Q: How does a nanobody grip a site that combines acidic helices with strands bearing tryptophans and arginines?

A: It has to pair charges, cover aromatic surface and satisfy exposed backbone groups all at once. The target is a DUF4189 domain-containing protein from Notoacmeibacter sp. Every structure and binding effect here is computed, not measured.

Q: The target sequence is: MKTGLLKSAFVCCMLATGLAGITPAFAQDYYGAIAYSPERGAWGWAKDYQSQDEAEDRAMEECEQRSDGTECRVATWFRNGCGSLASGPNGWGADWGNSDWEAATKAMERCSEHSKDCKVKEKICVQQ

The starting nanobody, numbered sequentially rather than by an antibody scheme, is: QVQLQESGGGLVQAGGSLRLSCTTSGLTFSRYTISWFRQAPGEEREFVGAIRSRSGKTDYADSVKGRFTISRDNAKNTFYLQMNSLKTEDTAVYYCAAFVTSLTQGGTLIDYWGQGTQVTVSS

This is the structural model for those sequences.
Amino acid sequence: MKTGLLKSAFVCCMLATGLAGITPAFAQDYYGAIAYSPERGAWGWAKDYQSQDEAEDRAMEECEQRSDGTECRVATWFRNGCGSLASGPNGWGADWGNSDWEAATKAMERCSEHSKDCKVKEKICVQQ
Amino acid sequence: QVQLQESGGGLVQAGGSLRLSCTTSGLTFSRYTISWFRQAPGEEREFVGAIRSRSGKTDYADSVKGRFTISRDNAKNTFYLQMNSLKTEDTAVYYCAAFVTSLTQGGTLIDYWGQGTQVTVSS
């Protein structure tokens, strides 16, 4: 009885390791990105992708279409958050944050380091 | 620390060819873009072309399309700008640059620049 109880306890403990397979791999991370062409003043964005690579690639594709393939670069990417782009006559800035207003504020700050009359051009949040 | 070093500049006659190299060190990011820019005296810096590190996709300014080609050698951590059918207006200091984002919960562009290499195209 005591020996059988220990064996059952070990088997129950070993069977409990099967619960490790239900970890929240189904809790989704959502990725977004903004790409920008300073020469053309064109940008693209992506949201709600499952990886940084996919989001960046999509944002770059959109930027390239709008800029005729000229000087696009990823300006910011974000996981489970927001990104923003700001630009002015002599510069630009981009940043990310946990909210659209945080991202936009930081993008404006970066832009204002390089230009007067900066304005927010884009704010994108991924799905919660 | 990321470092970029250009080489291969020099004097070449119009119609000739030249290959520039951009040797990288400390570029341990999985995603980045290597771009070439050029600047003639008294001019603003001009985009020439770029290559994405992951896809290998290239992009070129209209003024150099069909004449310039970007390639890479991963074993040497080196990117190349092959310049064919050179014109006197291609005379400039050529810079390579790396554009990366940080690898955290989000990232914002960080740029690294080489010191430049002179290309002079004579008629």

Binder Thr108, in CDR3, hydrogen-bonds to target Asp95 and rests against Arg110. What happens to binding with T108G?

A: Predicted binding drops sharply, and no reliable pose emerges. Glycine probably gives up useful packing and loosens the loop.

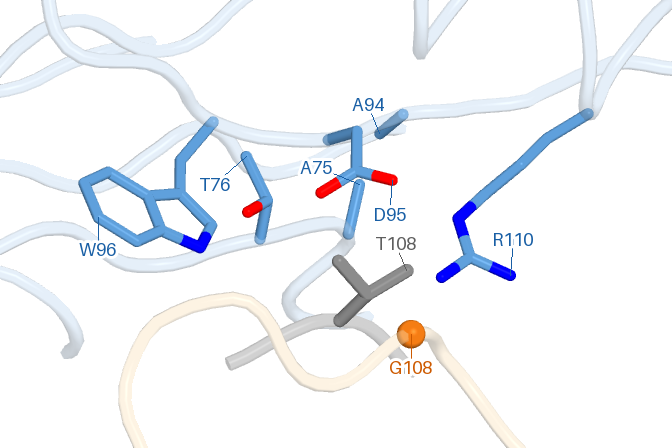
T108G near target Asp95 and Arg110, with the old side chain gray, the new one orange and target residues blue. Here and below, any dashes link polar atoms that lie close in one sampled model; a bond that most other predictions lack is treated as absent in the text.

Q: Binder Gly107 hydrogen-bonds through its backbone to target Thr76 and Trp77. Would you expect G107S to help?

A: No, it should hinder engagement severely. The complex becomes uncertain, suggesting that this close approach to the strand leaves no room for a side chain.

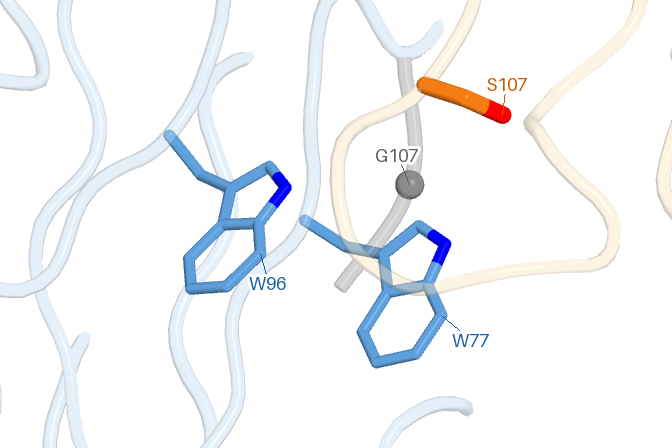
G107S beside target Trp77 and Trp96.

Q: Binder Gly106 grazes target Trp77, Phe78 and Trp96. Is the G106V variant a stronger binder?

A: No, it is predicted to be far weaker, with no dependable placement. Branched valine may crowd the aromatics or distort the loop.

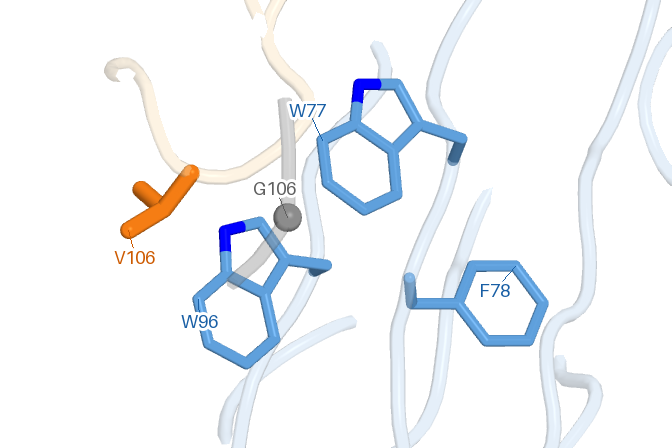
G106V among target Trp77, Phe78 and Trp96.

Q: In CDR3, binder Thr101 contacts target Val74 and Trp77, hydrogen-bonding to the latter. How is binding affected by T101V?

A: Negatively, in the prediction. Valine keeps only the Trp77 packing, and binder Arg54 stops packing against target Asp53. The two side chains have similar shapes, so the hydroxyl probably matters.

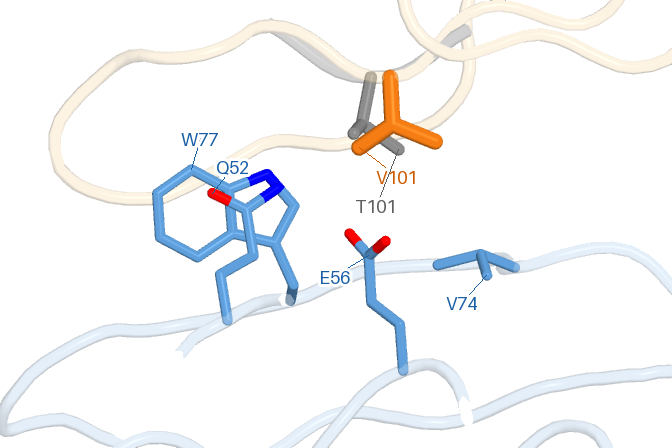
T101V with target Val74 and Trp77.

Q: Binder Leu103, also in CDR3, only brushes target Gln52 and Trp77. Does the nanobody bind better with L103S?

A: Yes, it is predicted to bind better, and this design becomes the incumbent. Serine merely skims Trp77, so contacts don't explain the gain. A small polar residue may suit this apparently exposed spot.

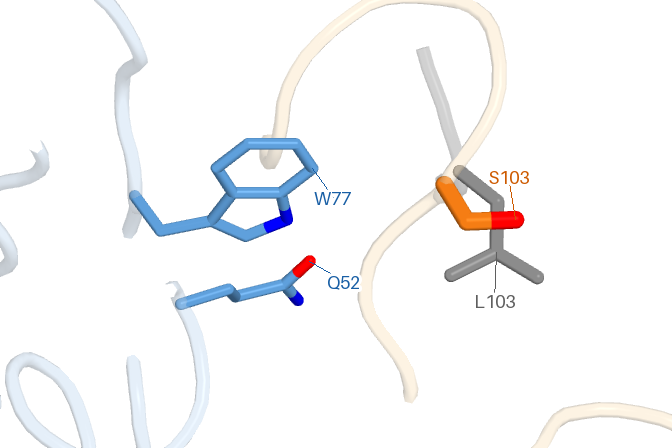
L103S near target Gln52 and Trp77.

Q: In that incumbent, binder Gly106 lightly touches target Trp77 and Trp96. What does G106A do to binding?

A: Computed binding decreases, although alanine packs against Phe78 and Trp96. The loop may need a backbone shape that glycine adopts most easily.

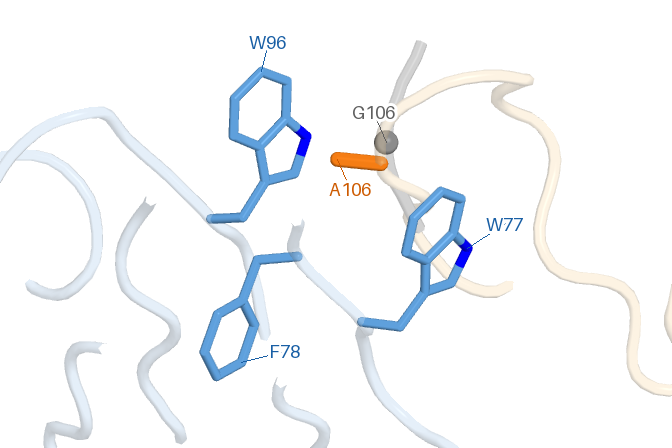
G106A with target Trp77, Phe78 and Trp96.

Q: Binder Phe99, in CDR3, lies against target Arg73. Should F99Y help engagement?

A: No, it is expected to hinder it. Tyrosine keeps the packing and adds a hydrogen bond to Arg73, but binder Asp62 now sits near target Asp68. That repulsion may offset the new bond.

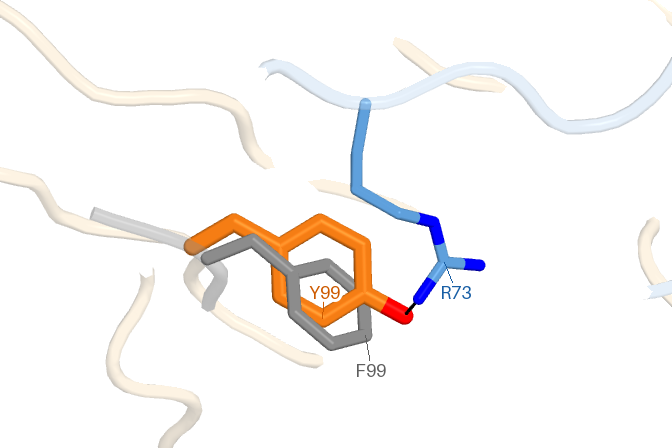
F99Y beside target Arg73.

Q: Does F99L, replacing the same ring against target Arg73, make a stronger binder?

A: No, a weaker one in the model. Leucine still reaches Arg73, but binder Leu109 no longer does. A flat ring probably supports the arginine better.

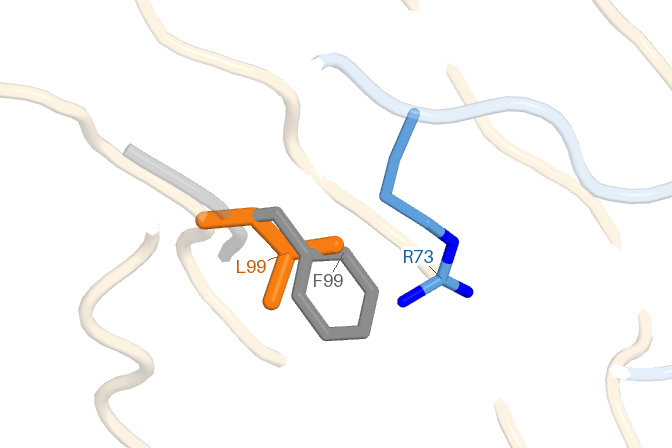
F99L beside target Arg73.

Q: How is binding affected by F99V at that Arg73 contact?

A: Very negatively, by prediction, with no trustworthy pose. Valine is likely too short to stand in for the ring.

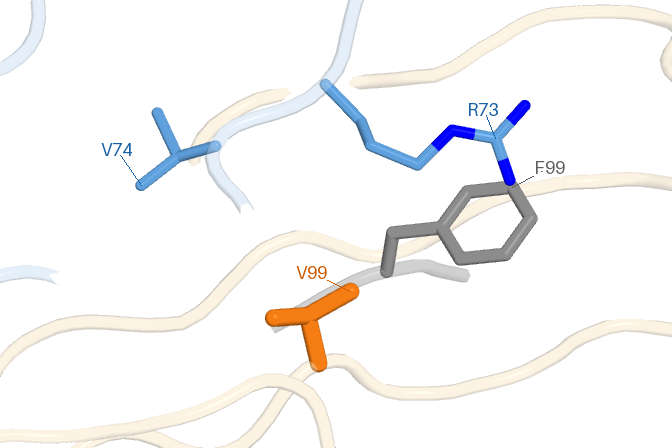
F99V near target Arg73 and Val74.

Q: Binder Ser102 makes a backbone hydrogen bond to target Trp77, Gly106 grazes the tryptophans, Gly107 pairs with the strand, and Thr108 meets Asp95 and Arg110. Is binding better with S102A+G106L+G107A+T108D?

A: No, it is modelled as much worse, without a credible complex. Both glycines are lost and an acid would face Asp95, but the blame cannot be divided.

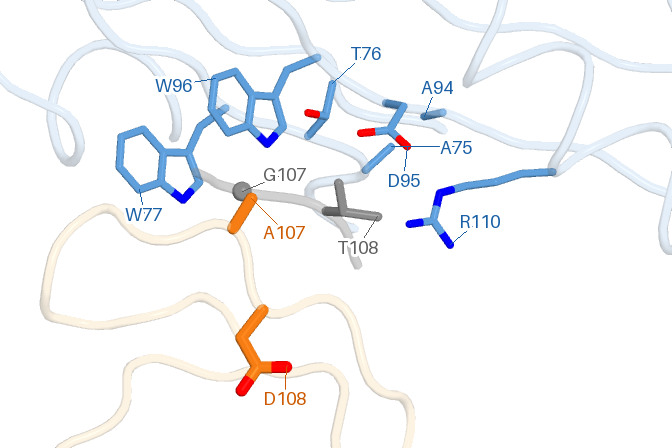
G107A and T108D laid onto the earlier pose, near target Thr76, Trp77, Asp95 and Arg110.

Q: What happens to binding when G107E alone replaces the binder glycine bonded to target Thr76 and Trp77?

A: Predicted binding falls steeply. The pose shifts and glutamate finds no lasting contact. Binder Thr101 trades Trp77 for Val74, and Thr108 loses its bond to Asp95. Again, a side chain seems not to fit.

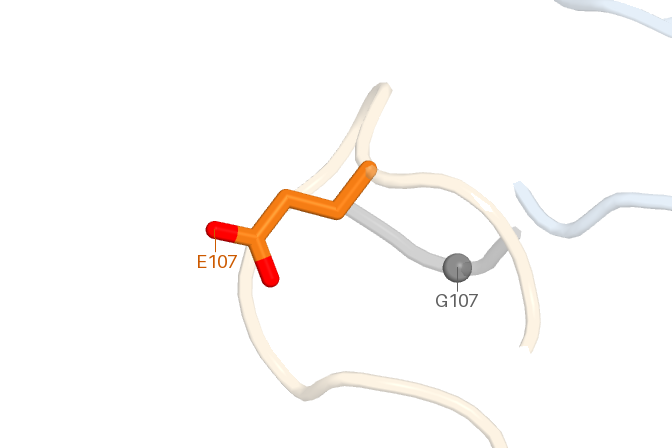
G107E, with the old binder laid onto the new pose and no target residue close enough to draw.

Q: In the binder's CDR3, Thr104 and Asp111 have no consistent contacts, Gln105 now just brushes target Trp96, and Thr108 bonds to Asp95 while packing against it and Arg110. Would you expect T104D+Q105E+T108V+D111E to help?

A: Yes, it should help, and all four carry forward. Glu105 forms a salt bridge and a backbone hydrogen bond with target Arg79 and rests on Trp96. Glu111 bridges to Arg73, while Asp104 grazes Trp77 and Arg79. Val108 retains the packing without the hydrogen bond. Charge pairing plausibly helps, though no substitution is isolated.

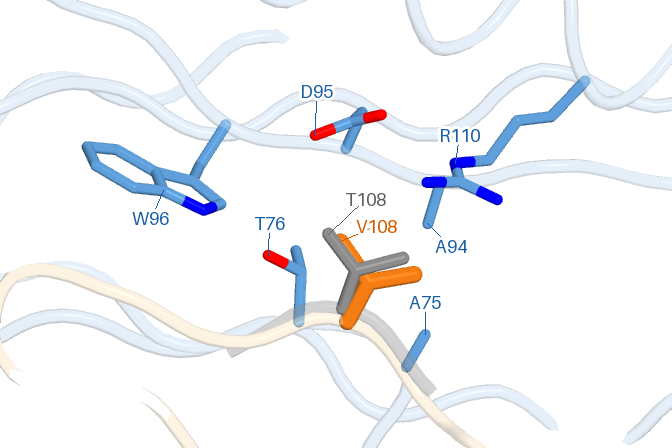
T108V near target Asp95 and Arg110.

Q: Binder Arg31, in CDR1, bridges to target Asp53, Glu56 and Asp57. Asp59, in CDR2, sits near the like-charged Glu64, while Phe99 and Gly107 hold the strand. Is R31L+D59F+F99R+G107A a stronger binder?

A: No, it is computed to be much weaker, and its placement is unresolved. Lost salt bridges, an arginine facing Arg73 and crowding at the strand could each contribute.

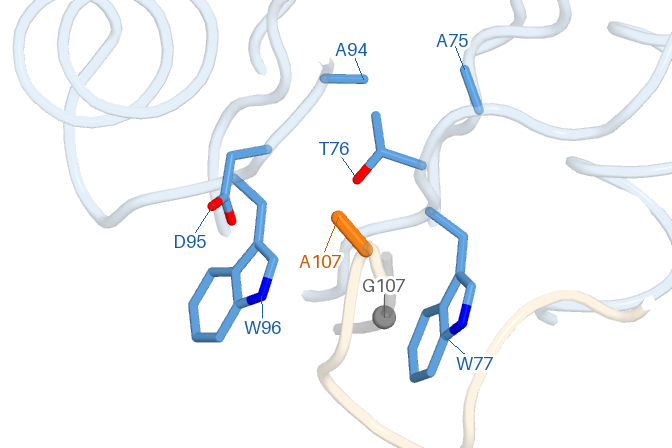
G107A near target Thr76 and Trp77.

Q: Binder Ser55, in CDR2, has no persistent target contact. How is binding affected by S55D?

A: Very positively, according to the prediction, making this the incumbent. Aspartate makes no steady contact either. Binder Arg54 gains a salt bridge to target Asp57, while Arg31 gives up Glu56 and Asp57 and settles against Gln52. Asp55 may orient the nearby arginines, but the contacts don't explain so large a gain.

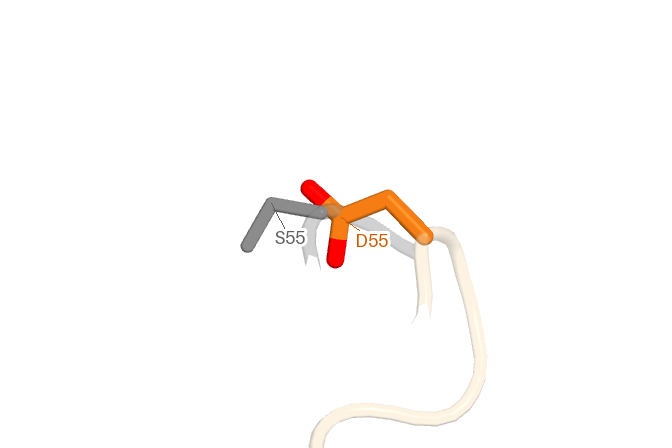
S55D, with no target residue close enough to draw.

Q: Binder Gly106 still skims target Trp77, Phe78 and Trp96. Is binding better with G106Y?

A: No, it is predicted to be far worse. Tyrosine packs against Trp96 and binder Thr101 gains a bond to Glu56, but Glu105 loses its backbone bond to Arg79. The ring probably pushes the loop off the strand.

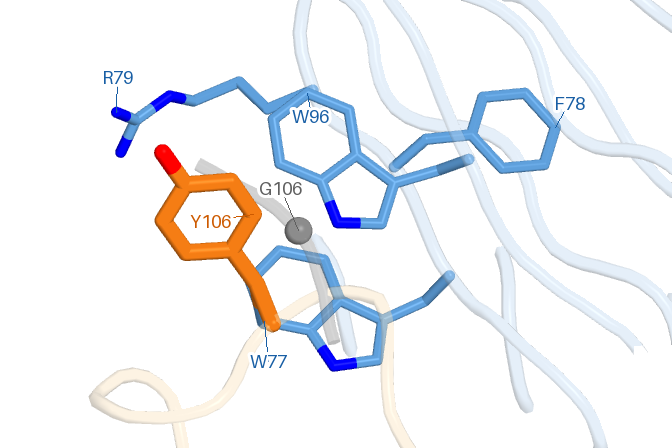
G106Y among target Trp77, Phe78, Arg79 and Trp96.

Q: Binder Asp59 is near target Glu64, Phe99 rests on Arg73, Asp104 brushes Trp77 and Arg79, and Val108 contacts Asp95 and Arg110. What happens with D59G+F99Y+D104S+V108P?

A: Modelled binding decreases greatly. Gly59 drops the repulsion, Ser104 grazes only Trp77, and Tyr99 and Pro108 keep their packing. Binder Arg31 regains Glu56 and Gly106 bonds to Trp96, but Leu109 loses Trp92 and framework Phe37 loses Glu71. F99Y was unfavorable alone, though the others may contribute.

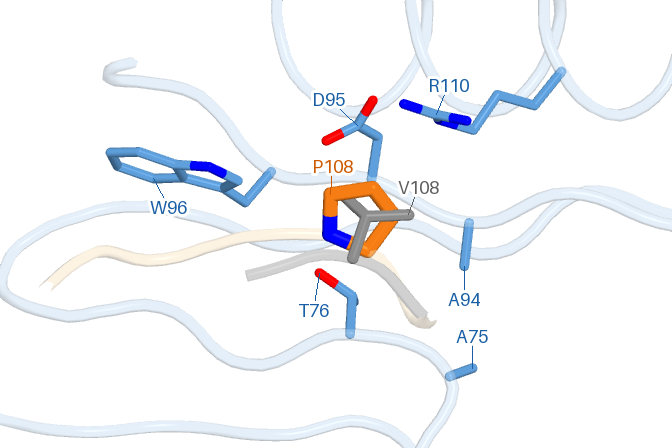
V108P near target Asp95 and Arg110.

Q: Binder Leu109, in CDR3, nestles against target Arg73, Ala75 and Trp92, pairing backbones with Ala75. Would you expect L109I to help?

A: No, it should hinder engagement badly. Isoleucine keeps the backbone bond and Arg73 but loses packing with Ala75 and Trp92. Binder Arg31 regains Glu56, yet Glu111 loses its salt bridge and Phe37 leaves Glu71. Branching nearer the backbone apparently fits this patch poorly.

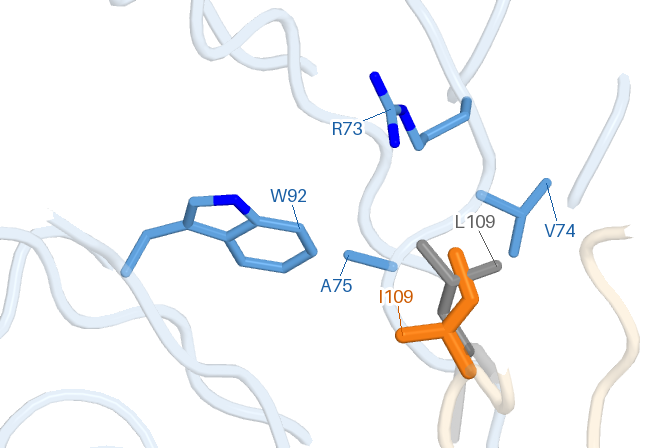
L109I with target Arg73, Ala75 and Trp92.

Q: Which design is best overall?

A: The one carrying S55D+L103S+T104D+Q105E+T108V+D111E, which has a confident modelled interface and is predicted to bind far better than the start.

Its sequence is: QVQLQESGGGLVQAGGSLRLSCTTSGLTFSRYTISWFRQAPGEEREFVGAIRSRDGKTDYADSVKGRFTISRDNAKNTFYLQMNSLKTEDTAVYYCAAFVTSSDEGGVLIEYWGQGTQVTVSS

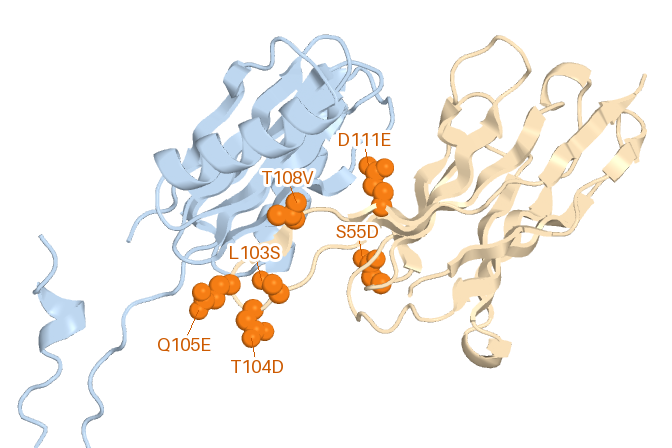
The final complex, with the target pale blue, the binder pale orange and side chains that differ from the start as orange spheres.

Q: What does this target want from a binder?

A: The predictions favor a CDR3 whose backbone pairs with target Ala75, Trp77 and Arg79, with glycines at binder positions 106 and 107. They favor phenylalanine at 99 against Arg73, leucine at 109 against Ala75 and Trp92, threonine at 101, and a compact side chain such as valine or threonine at 108.

Binder arginines 31, 52 and 54 meet the acidic helix, while glutamates 105 and 111, favored as part of a group, meet the target's arginines. Ser103 and Asp55 help with little or no direct contact. Avoid enlarging either glycine, stripping position 108 bare, or assuming that a similar shape or an extra contact will improve predicted binding.